The target is a DUF6527 family protein from Burkholderiaceae. Its site consists mostly of loops with a few strand residues, and it mixes positively charged side chains with hydrophobic ones. The binder is a nanobody, and residues are numbered sequentially along each chain, not by an antibody scheme.

Target sequence: MRWPAWILSLLEKLLPARKLEVVEGETLPEKLPRRNLVLLQDSGENWSVGMRCPCGCGQPIELALIPEARPKWRLHVEHSRAPTLSPSIWRKEGCRSHFFLRHGRVEWVRPTDAQR

Starting binder sequence: EVQLVESGGGLVQAGGSLRLSCAASGFTFSEAEMDWYRQAPGKQRVVVASIDKDGDPDYSNSVKGRFTISRDNAKNTVYLQMNSLKPEDTAVYYCAATDYDVSRFPSKTYWGQGTQVTVSS

The two are predicted to dock like this:
């Protein structure tokens, strides 16, 4: 179940920025943190990043970082350990969340279905 | 309905060049990752070049420095400029589009029909 937009906006204002937690291994953990992202590394190479959907539905999101995967996301982590992912993250089914992750904070994309 | 139509393939001598085009319709082109794959006879289909929705390219090691991917969002077209072609580049080249939908893993990928590139020695 996803939360209303005003609650999601409030949570981004009140809660601290998400941080990136690095895990060495072959697969992401079965239990992802509630807010932080997990970076899966293998032999010093970034494989994927995982997070729980920020809408409150609890569904996991896994984003590929390796060159062979499709589609591929880019991960940037600044001194604050707050991650930025590009491009935007979009679930077109289920909760239908669409957002940017910038400096550890979710920036929600307004639905544009009225423009279609 | 999603359509991807490749063109520009053909027969070329080693050291030559070809430019492939892929015209796209039926989806929001500017919001998709566009890729070129190739499949040589008896081999698996593999990605050779990719370009994200921001225009940032990525290449396999086998084609770096020789191939250039680009996109024209106004024409809904992705291109592959292939220079310094080698016989080992001989393959069917496929245009593919993958939206940035994370609802399911793996993401939905749409494919073109493929275009033959043959490089003779």
């Amino acid at each position: 179940m996803r939360w209303p937009a005003w609650i999601l906006s409030l949570l981004e204002k009140l809660l601290p920025a998400r941080k990136l937690e690095v895990v060495e291994g072959e697969t992401l953990p079965e239990k992802l943190p509630r807010r932080n992202l997990v970076l899966l590394q293998d032999s010093g190479e970034n494989w994927s990043v995982g997070m729980r959907c920020p809408c409150g539905c609890g569904q996991p999101i896994e984003l590929a970082l390796i060159p062979e995967a499709r589609p591929k996301w880019r991960l940037h982590v600044e001194h604050s350990r707050a991650p930025t992912l590009s491009p935007s993250i979009w679930r077109k089914e289920g909760c239908r969340s669409h957002f940017f992750l910038r400096h550890g904070r979710v920036e929600w994309v307004r639905p544009t279905d009225a423009q279609r | 309905e999603v359509q991807l139509v490749e063109s520009g393939g053909g027969l070329v001598q080693a050291g030559g060049s070809l430019r492939l085009s892929c015209a796209a319709s039926g989806f929001t082109f500017s919001e998709a990752e566009m890729d070129w794959y190739r499949q040589a006879p008896g081999k698996q289909r593999v990605v050779v070049a990719s370009i994200d929705k921001d225009g940032d390219p990525d290449y396999s090691n086998s084609v770096k420095g020789r191939f250039t991917i680009s996109r024209d969002n106004a024409k809904n077209t992705v291109y592959l400029q292939m220079n310094s072609l080698k016989p080992e580049d001989t393959a069917v080249y496929y245009c593919a589009a993958t939206d940035y939908d994370v609802s399911r893993f793996p993401s939905k990928t749409y494919w073109g029909q493929g275009t033959q590139v043959t490089v003779s020695s």

At the start, acidic residues in the binder's CDR1 and CDR2 loops face target R70, K72 and R74, while CDR3 lies against target W73 and the stretch from P87 to E93. All structures and outcomes here are computed predictions, plausible but not verified by measurement. Each candidate edits the parent sequence, meaning the best binder so far.

## Position 33

Binder E33 forms a salt bridge with target R70, rests on P71 and hydrogen-bonds to the K72 backbone. What does E33->Y do?

Result: The candidate is about level by the score, and the parent sequence stays. The tyrosine lies against the same target residues, so its packing may make up for the lost polar bonds.

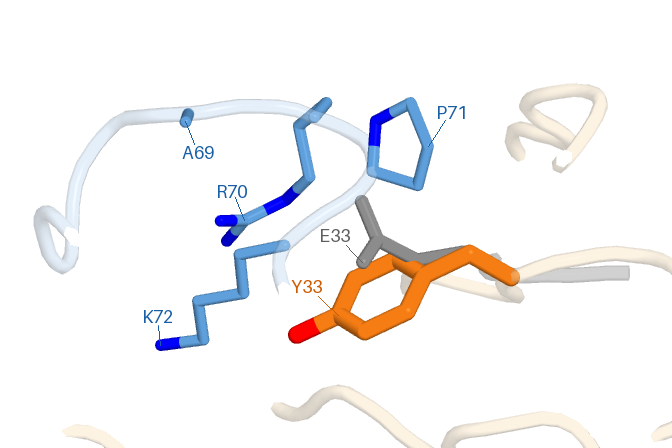
E33->Y is shown with the old side chain in gray, the new one in orange and target A69, R70, P71 and K72 in blue. Dashes in these pictures mark polar contacts in a single prediction; the text counts only contacts that most of the models share.

## Positions 35, 50 and 107

Target R70 forms a salt bridge with binder D35 and a hydrogen bond with binder S50, while binder S107 grazes target R70 and P71. How does D35->N/S50->N/S107->I fare?

Result: It is expected to be a much weaker binder and is dropped. No reliable bound arrangement emerges. Removing a negative charge beside target R70 may contribute, but the edits cannot be separated.

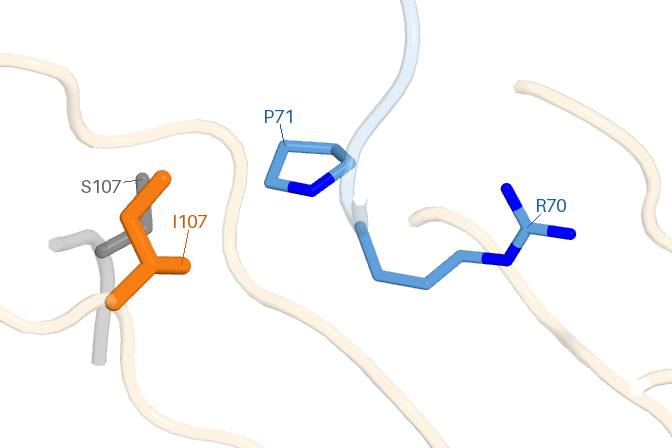
S107->I is shown beside target R70 and P71.

## Position 101

Binder D101 rests against target K92 and hydrogen-bonds to its backbone. What follows from D101->Y?

Result: The edit is expected to hurt greatly and is not kept. The binder's placement becomes uncertain, so contacts offer no explanation, though the large ring may be hard to fit here.

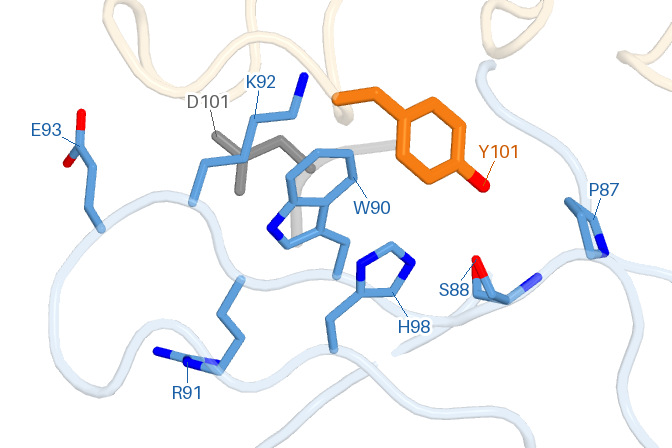
D101->Y is overlaid on the parent's pose near target W90, R91, K92 and E93.

## Positions 31, 54 and 58

Binder E31 and D54 have no lasting contact with the target, and binder D58 forms a salt bridge with target K72. What comes of E31->I/D54->E/D58->E?

Result: This candidate is superior by the score and becomes the parent sequence. Binder I31 lies against target W90 and K92. Binder E54 reaches target P87 and F100 and hydrogen-bonds to the S88 backbone. Binder E58 keeps the salt bridge, and the unedited D52 now touches target P87. A hydrophobic side chain beside tryptophan and the longer reach of glutamate probably widen the interface, although no single edit can take the credit.

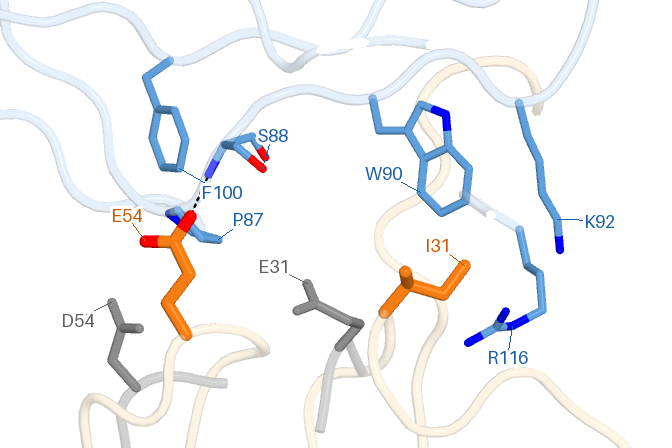
D54->E and E31->I are shown with target P87, S88, W90, K92 and F100.

## Position 101 with leucine

In the new parent sequence, binder D101 still touches target K92 and bonds to its backbone. How does D101->L compare?

Result: The candidate is expected to be a stronger binder, and the edit is carried forward. Leucine gives up the hydrogen bond but sits against both target W90 and K92. Nearby, binder V102 exchanges packing with target I61 and I89 for L63 and W90, and binder D99 loses its salt bridge to target K92. Binder D35 gains packing against target R70.

The tryptophan ring and the carbon chain of lysine seem to suit a medium-sized aliphatic group. The earlier tyrosine suggests that bulk alone is not enough.

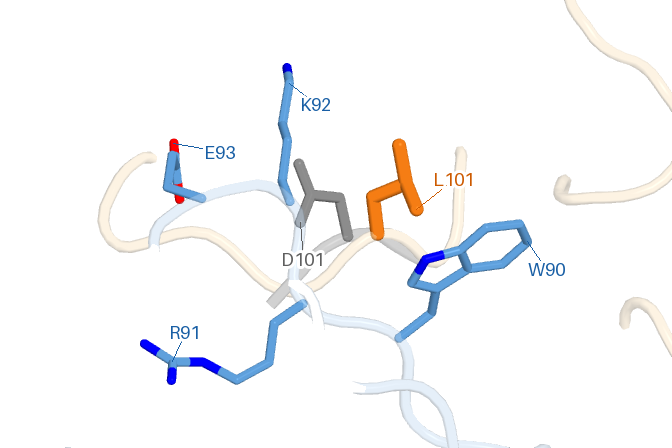
D101->L is shown with target W90, R91, K92 and E93.

## Positions 33, 56 and 103

Binder E33 and D56 form salt bridges with target R70 and R74, respectively. Binder S103 touches target K92 and hydrogen-bonds to E93. What is the effect of E33->Q/D56->Q/S103->I?

Result: By the score it is far inferior, so the parent sequence stands. The model cannot place it with confidence. Neutralizing the arginines' partners and removing the serine hydroxyl are both plausible causes.

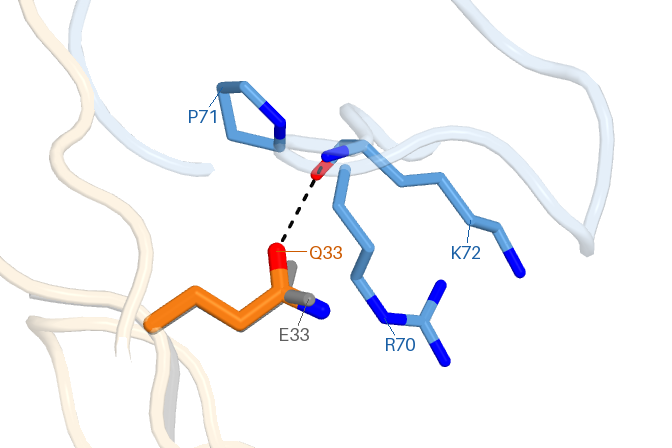
E33->Q is shown with target R70, P71 and K72.

## Positions 54, 103 and 104

Binder E54 contacts target P87, S88 and F100, binder S103 contacts target K92 and E93, and binder R104 only brushes that glutamate. Where does E54->I/S103->A/R104->E lead?

Result: A much weaker binder is expected, and the edits are discarded. There is no dependable complex to inspect. Isoleucine and alanine cannot make side-chain hydrogen bonds, and the new glutamate may repel target E93.

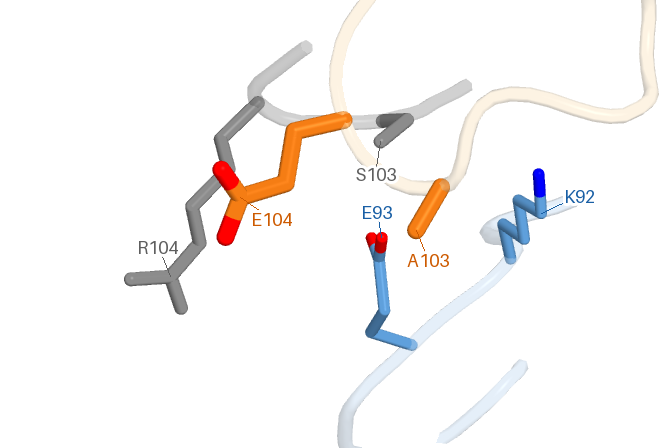
S103->A and R104->E are overlaid on the parent's pose beside target K92 and E93.

## Position 103 with glycine

Binder S103 lies against target K92 and hydrogen-bonds to E93. What happens when S103->G removes its side chain?

Result: This edit alone is expected to hurt badly, and serine stays. The binding geometry is left unresolved. Losing the hydroxyl may cost the bond to target E93, and glycine may also loosen CDR3.

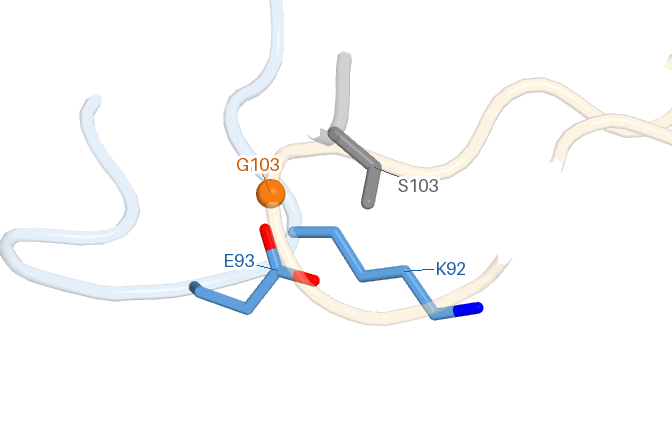
S103->G is overlaid on the parent's pose beside target K92 and E93.

## Position 103 with histidine

S103->H puts a polar ring where the binder's serine meets target K92 and E93. How does it fare?

Result: It is far inferior by the score and is set aside, with no trustworthy placement. Histidine can form hydrogen bonds, so this outcome and the glycine one together suggest a need for a side chain that is both small and polar.

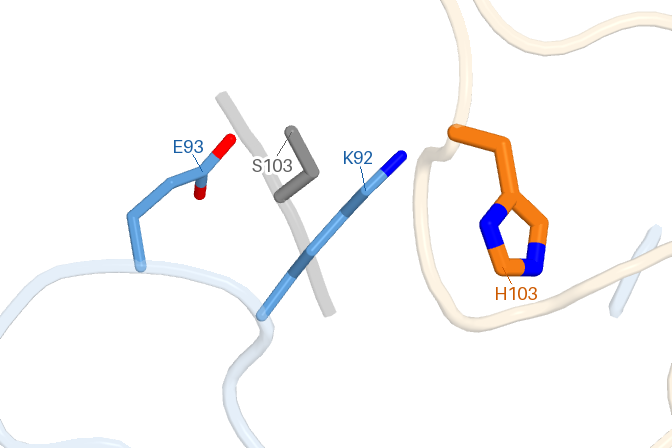
S103->H is overlaid on the parent's pose next to target K92 and E93.

## Positions 35, 56 and 107

Binder D35 pairs with target R70, binder D56 pairs with target R74, and binder S107 skims target R70 and P71. What does D35->S/D56->R/S107->N do?

Result: Binding is expected to be much weaker, and the parent sequence is unchanged. No clear complex is predicted. The edits remove acids and put an arginine near target R74, which probably spoils the charge match.

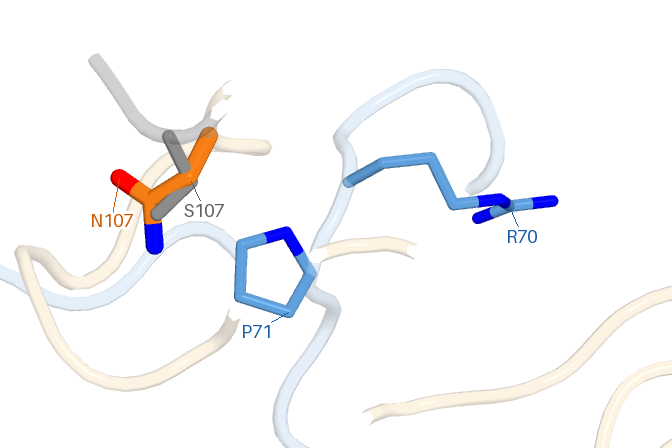
S107->N is overlaid on the parent's pose near target R70 and P71.

## Position 50

In the parent sequence, binder S50 makes only slight contact with target R70. What comes of S50->P?

Result: The edit is expected to hurt severely and is not adopted. The binder has no settled position, and so faint a contact hardly explains the loss. Proline lacks a backbone amide hydrogen and may distort the strand leading into the CDR2 loop.

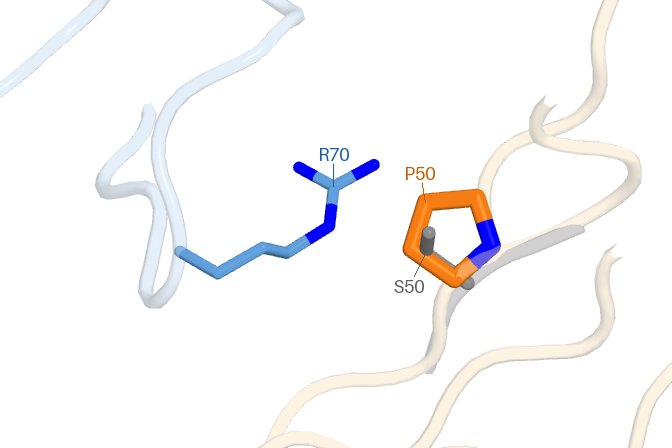
S50->P is overlaid on the parent's pose beside target R70.

## Positions 35, 54 and 102

Binder D35 pairs with target R70, and binder E54 meets target P87, S88 and F100. Binder V102 nestles among target L63, W73 and W90, with backbone-to-backbone hydrogen bonds to W90 and K92. How does D35->Y/E54->K/V102->E compare?

Result: The candidate is far inferior by the score and is dropped. Its contacts cannot be read reliably. Placing a charge among hydrophobic residues is likely costly, though the lost acid at 35 and reversed charge at 54 may also matter.

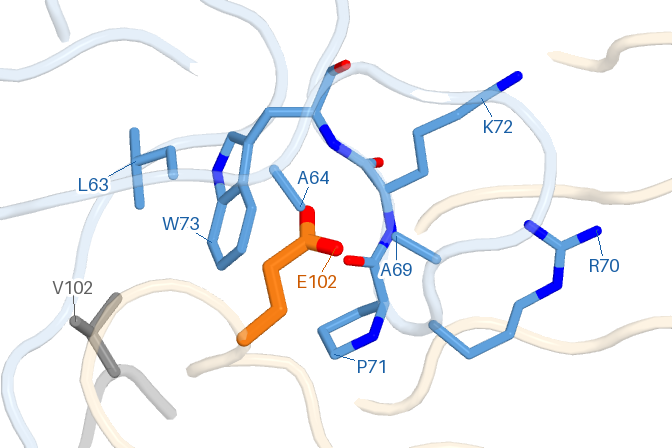
V102->E is overlaid on the parent's pose with target L63, R70, P71 and W73.

## Positions 53, 58 and 101

Binder K53 touches target P87 and S88 and hydrogen-bonds to the latter. Binder E58 pairs with target K72 and touches R74, while binder L101 rests on target W90 and K92. What follows from K53->P/E58->D/L101->D?

Result: It is expected to be a far weaker binder, and the parent sequence remains. Binder P53 keeps only target P87, and binder D58 still pairs with target K72. Binder D101 regains the bond to the target K92 backbone but leaves W90.

The whole binder shifts. Its E33 moves from target R70 and P71 to salt bridges with K72 and R74, its I31 loses target W90, and its D52 bonds to target S86. The new polar contacts apparently do not repay what is lost, but no edit is isolated.

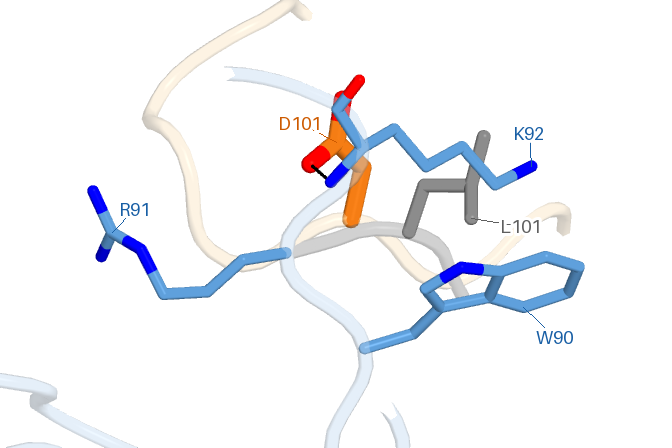
L101->D is shown with target W90, R91 and K92.

## Positions 33, 53 and 107

Binder E33 engages target R70, P71 and K72, binder K53 meets target P87 and S88, and binder S107 lightly touches target R70 and P71. What is the effect of E33->M/K53->H/S107->M?

Result: Together the edits are expected to hurt greatly, and none is kept. The model finds no convincing fit. Since position 33 tolerates tyrosine in the starting design, losing its charge may not be the whole explanation.

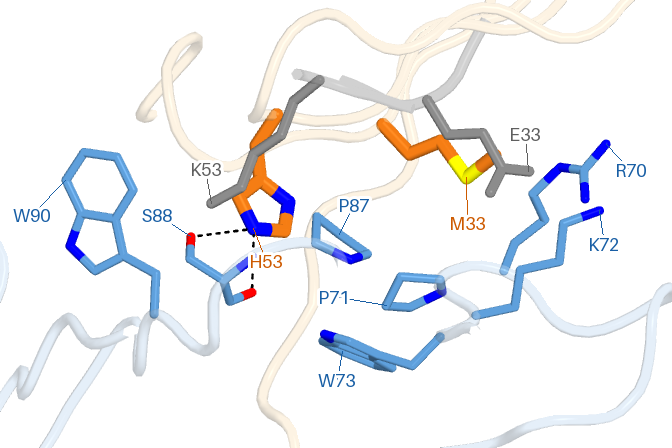
K53->H and E33->M are shown with target R70, P71, K72, P87 and S88.

## Positions 53, 102 and 103

Binder K53 bonds to target S88, binder V102 sits against target L63, W73 and W90, and binder S103 bonds to target E93. How does K53->N/V102->I/S103->I fare?

Result: Far inferior by the score, it does not replace the parent sequence. How it would sit on the target is unclear. The single edits at 103 suggest that losing serine could suffice, leaving the effects of the other edits unknown.

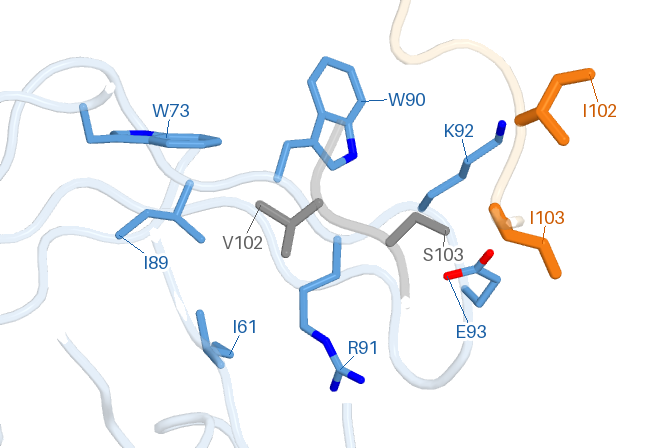
V102->I and S103->I are overlaid on the parent's pose near target W73, W90, K92 and E93.

## Positions 31, 54 and 101

Binder I31 touches target W90, binder E54 contacts target P87, S88 and F100, and binder L101 lies on target W90 and K92. Where does I31->L/E54->P/L101->H lead?

Result: Much weaker binding is expected, and the edits are discarded. No reliable structure of the complex results. Proline may reshape CDR2, and the more polar histidine may be a poor substitute for leucine beside target W90.

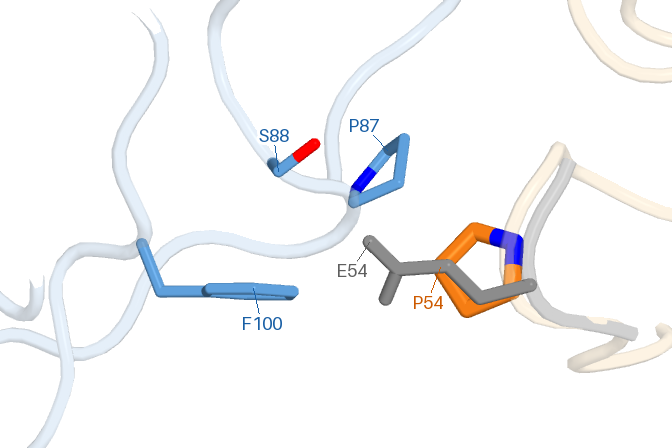
E54->P is overlaid on the parent's pose with target P87, S88 and F100.

## What the target wants

The best design overall carries E31->I/D54->E/D58->E/D101->L. It is far superior to the start by the score, and its interface is predicted with confidence.

Final binder sequence: EVQLVESGGGLVQAGGSLRLSCAASGFTFSIAEMDWYRQAPGKQRVVVASIDKEGDPEYSNSVKGRFTISRDNAKNTVYLQMNSLKPEDTAVYYCAATDYLVSRFPSKTYWGQGTQVTVSS

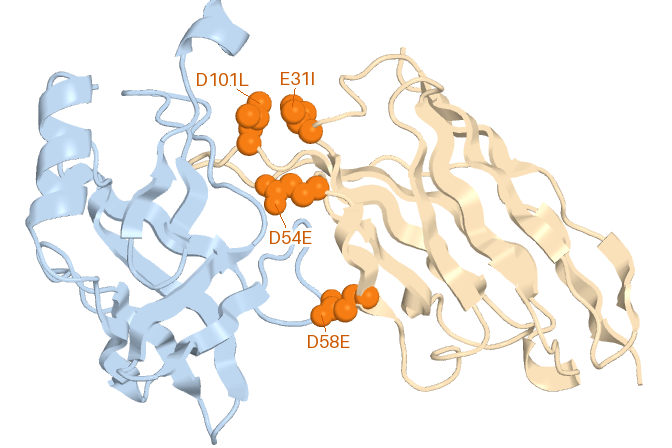
The whole final complex is shown with the target in pale blue, the binder in pale orange and side chains that differ from the start as orange spheres.

The predictions favor acids opposite the target's basic patch: binder E33 and D35 at target R70, binder D52 and D56 at target R74, and binder E58 at target K72. Position 33 has some freedom, since tyrosine does about as well in the starting design.

They also favor hydrophobic cover for the target's tryptophans. Binder I31 and L101 meet target W90, binder V102 fits against target L63, W73 and W90, and binder Y100 lies on target P71, W73 and P87. Polar contacts complete the interface, with binder K53 and E54 bonding to target S88 and the small binder S103 bonding to target E93.

The clearest things to avoid, each tested alone, are glycine or histidine at binder position 103, tyrosine at 101 and proline at 50. Less certainly, because they come only in combinations, the predictions also disfavor removing the acids at 35 and 56, placing a charge at 102, and putting proline at 53 or 54.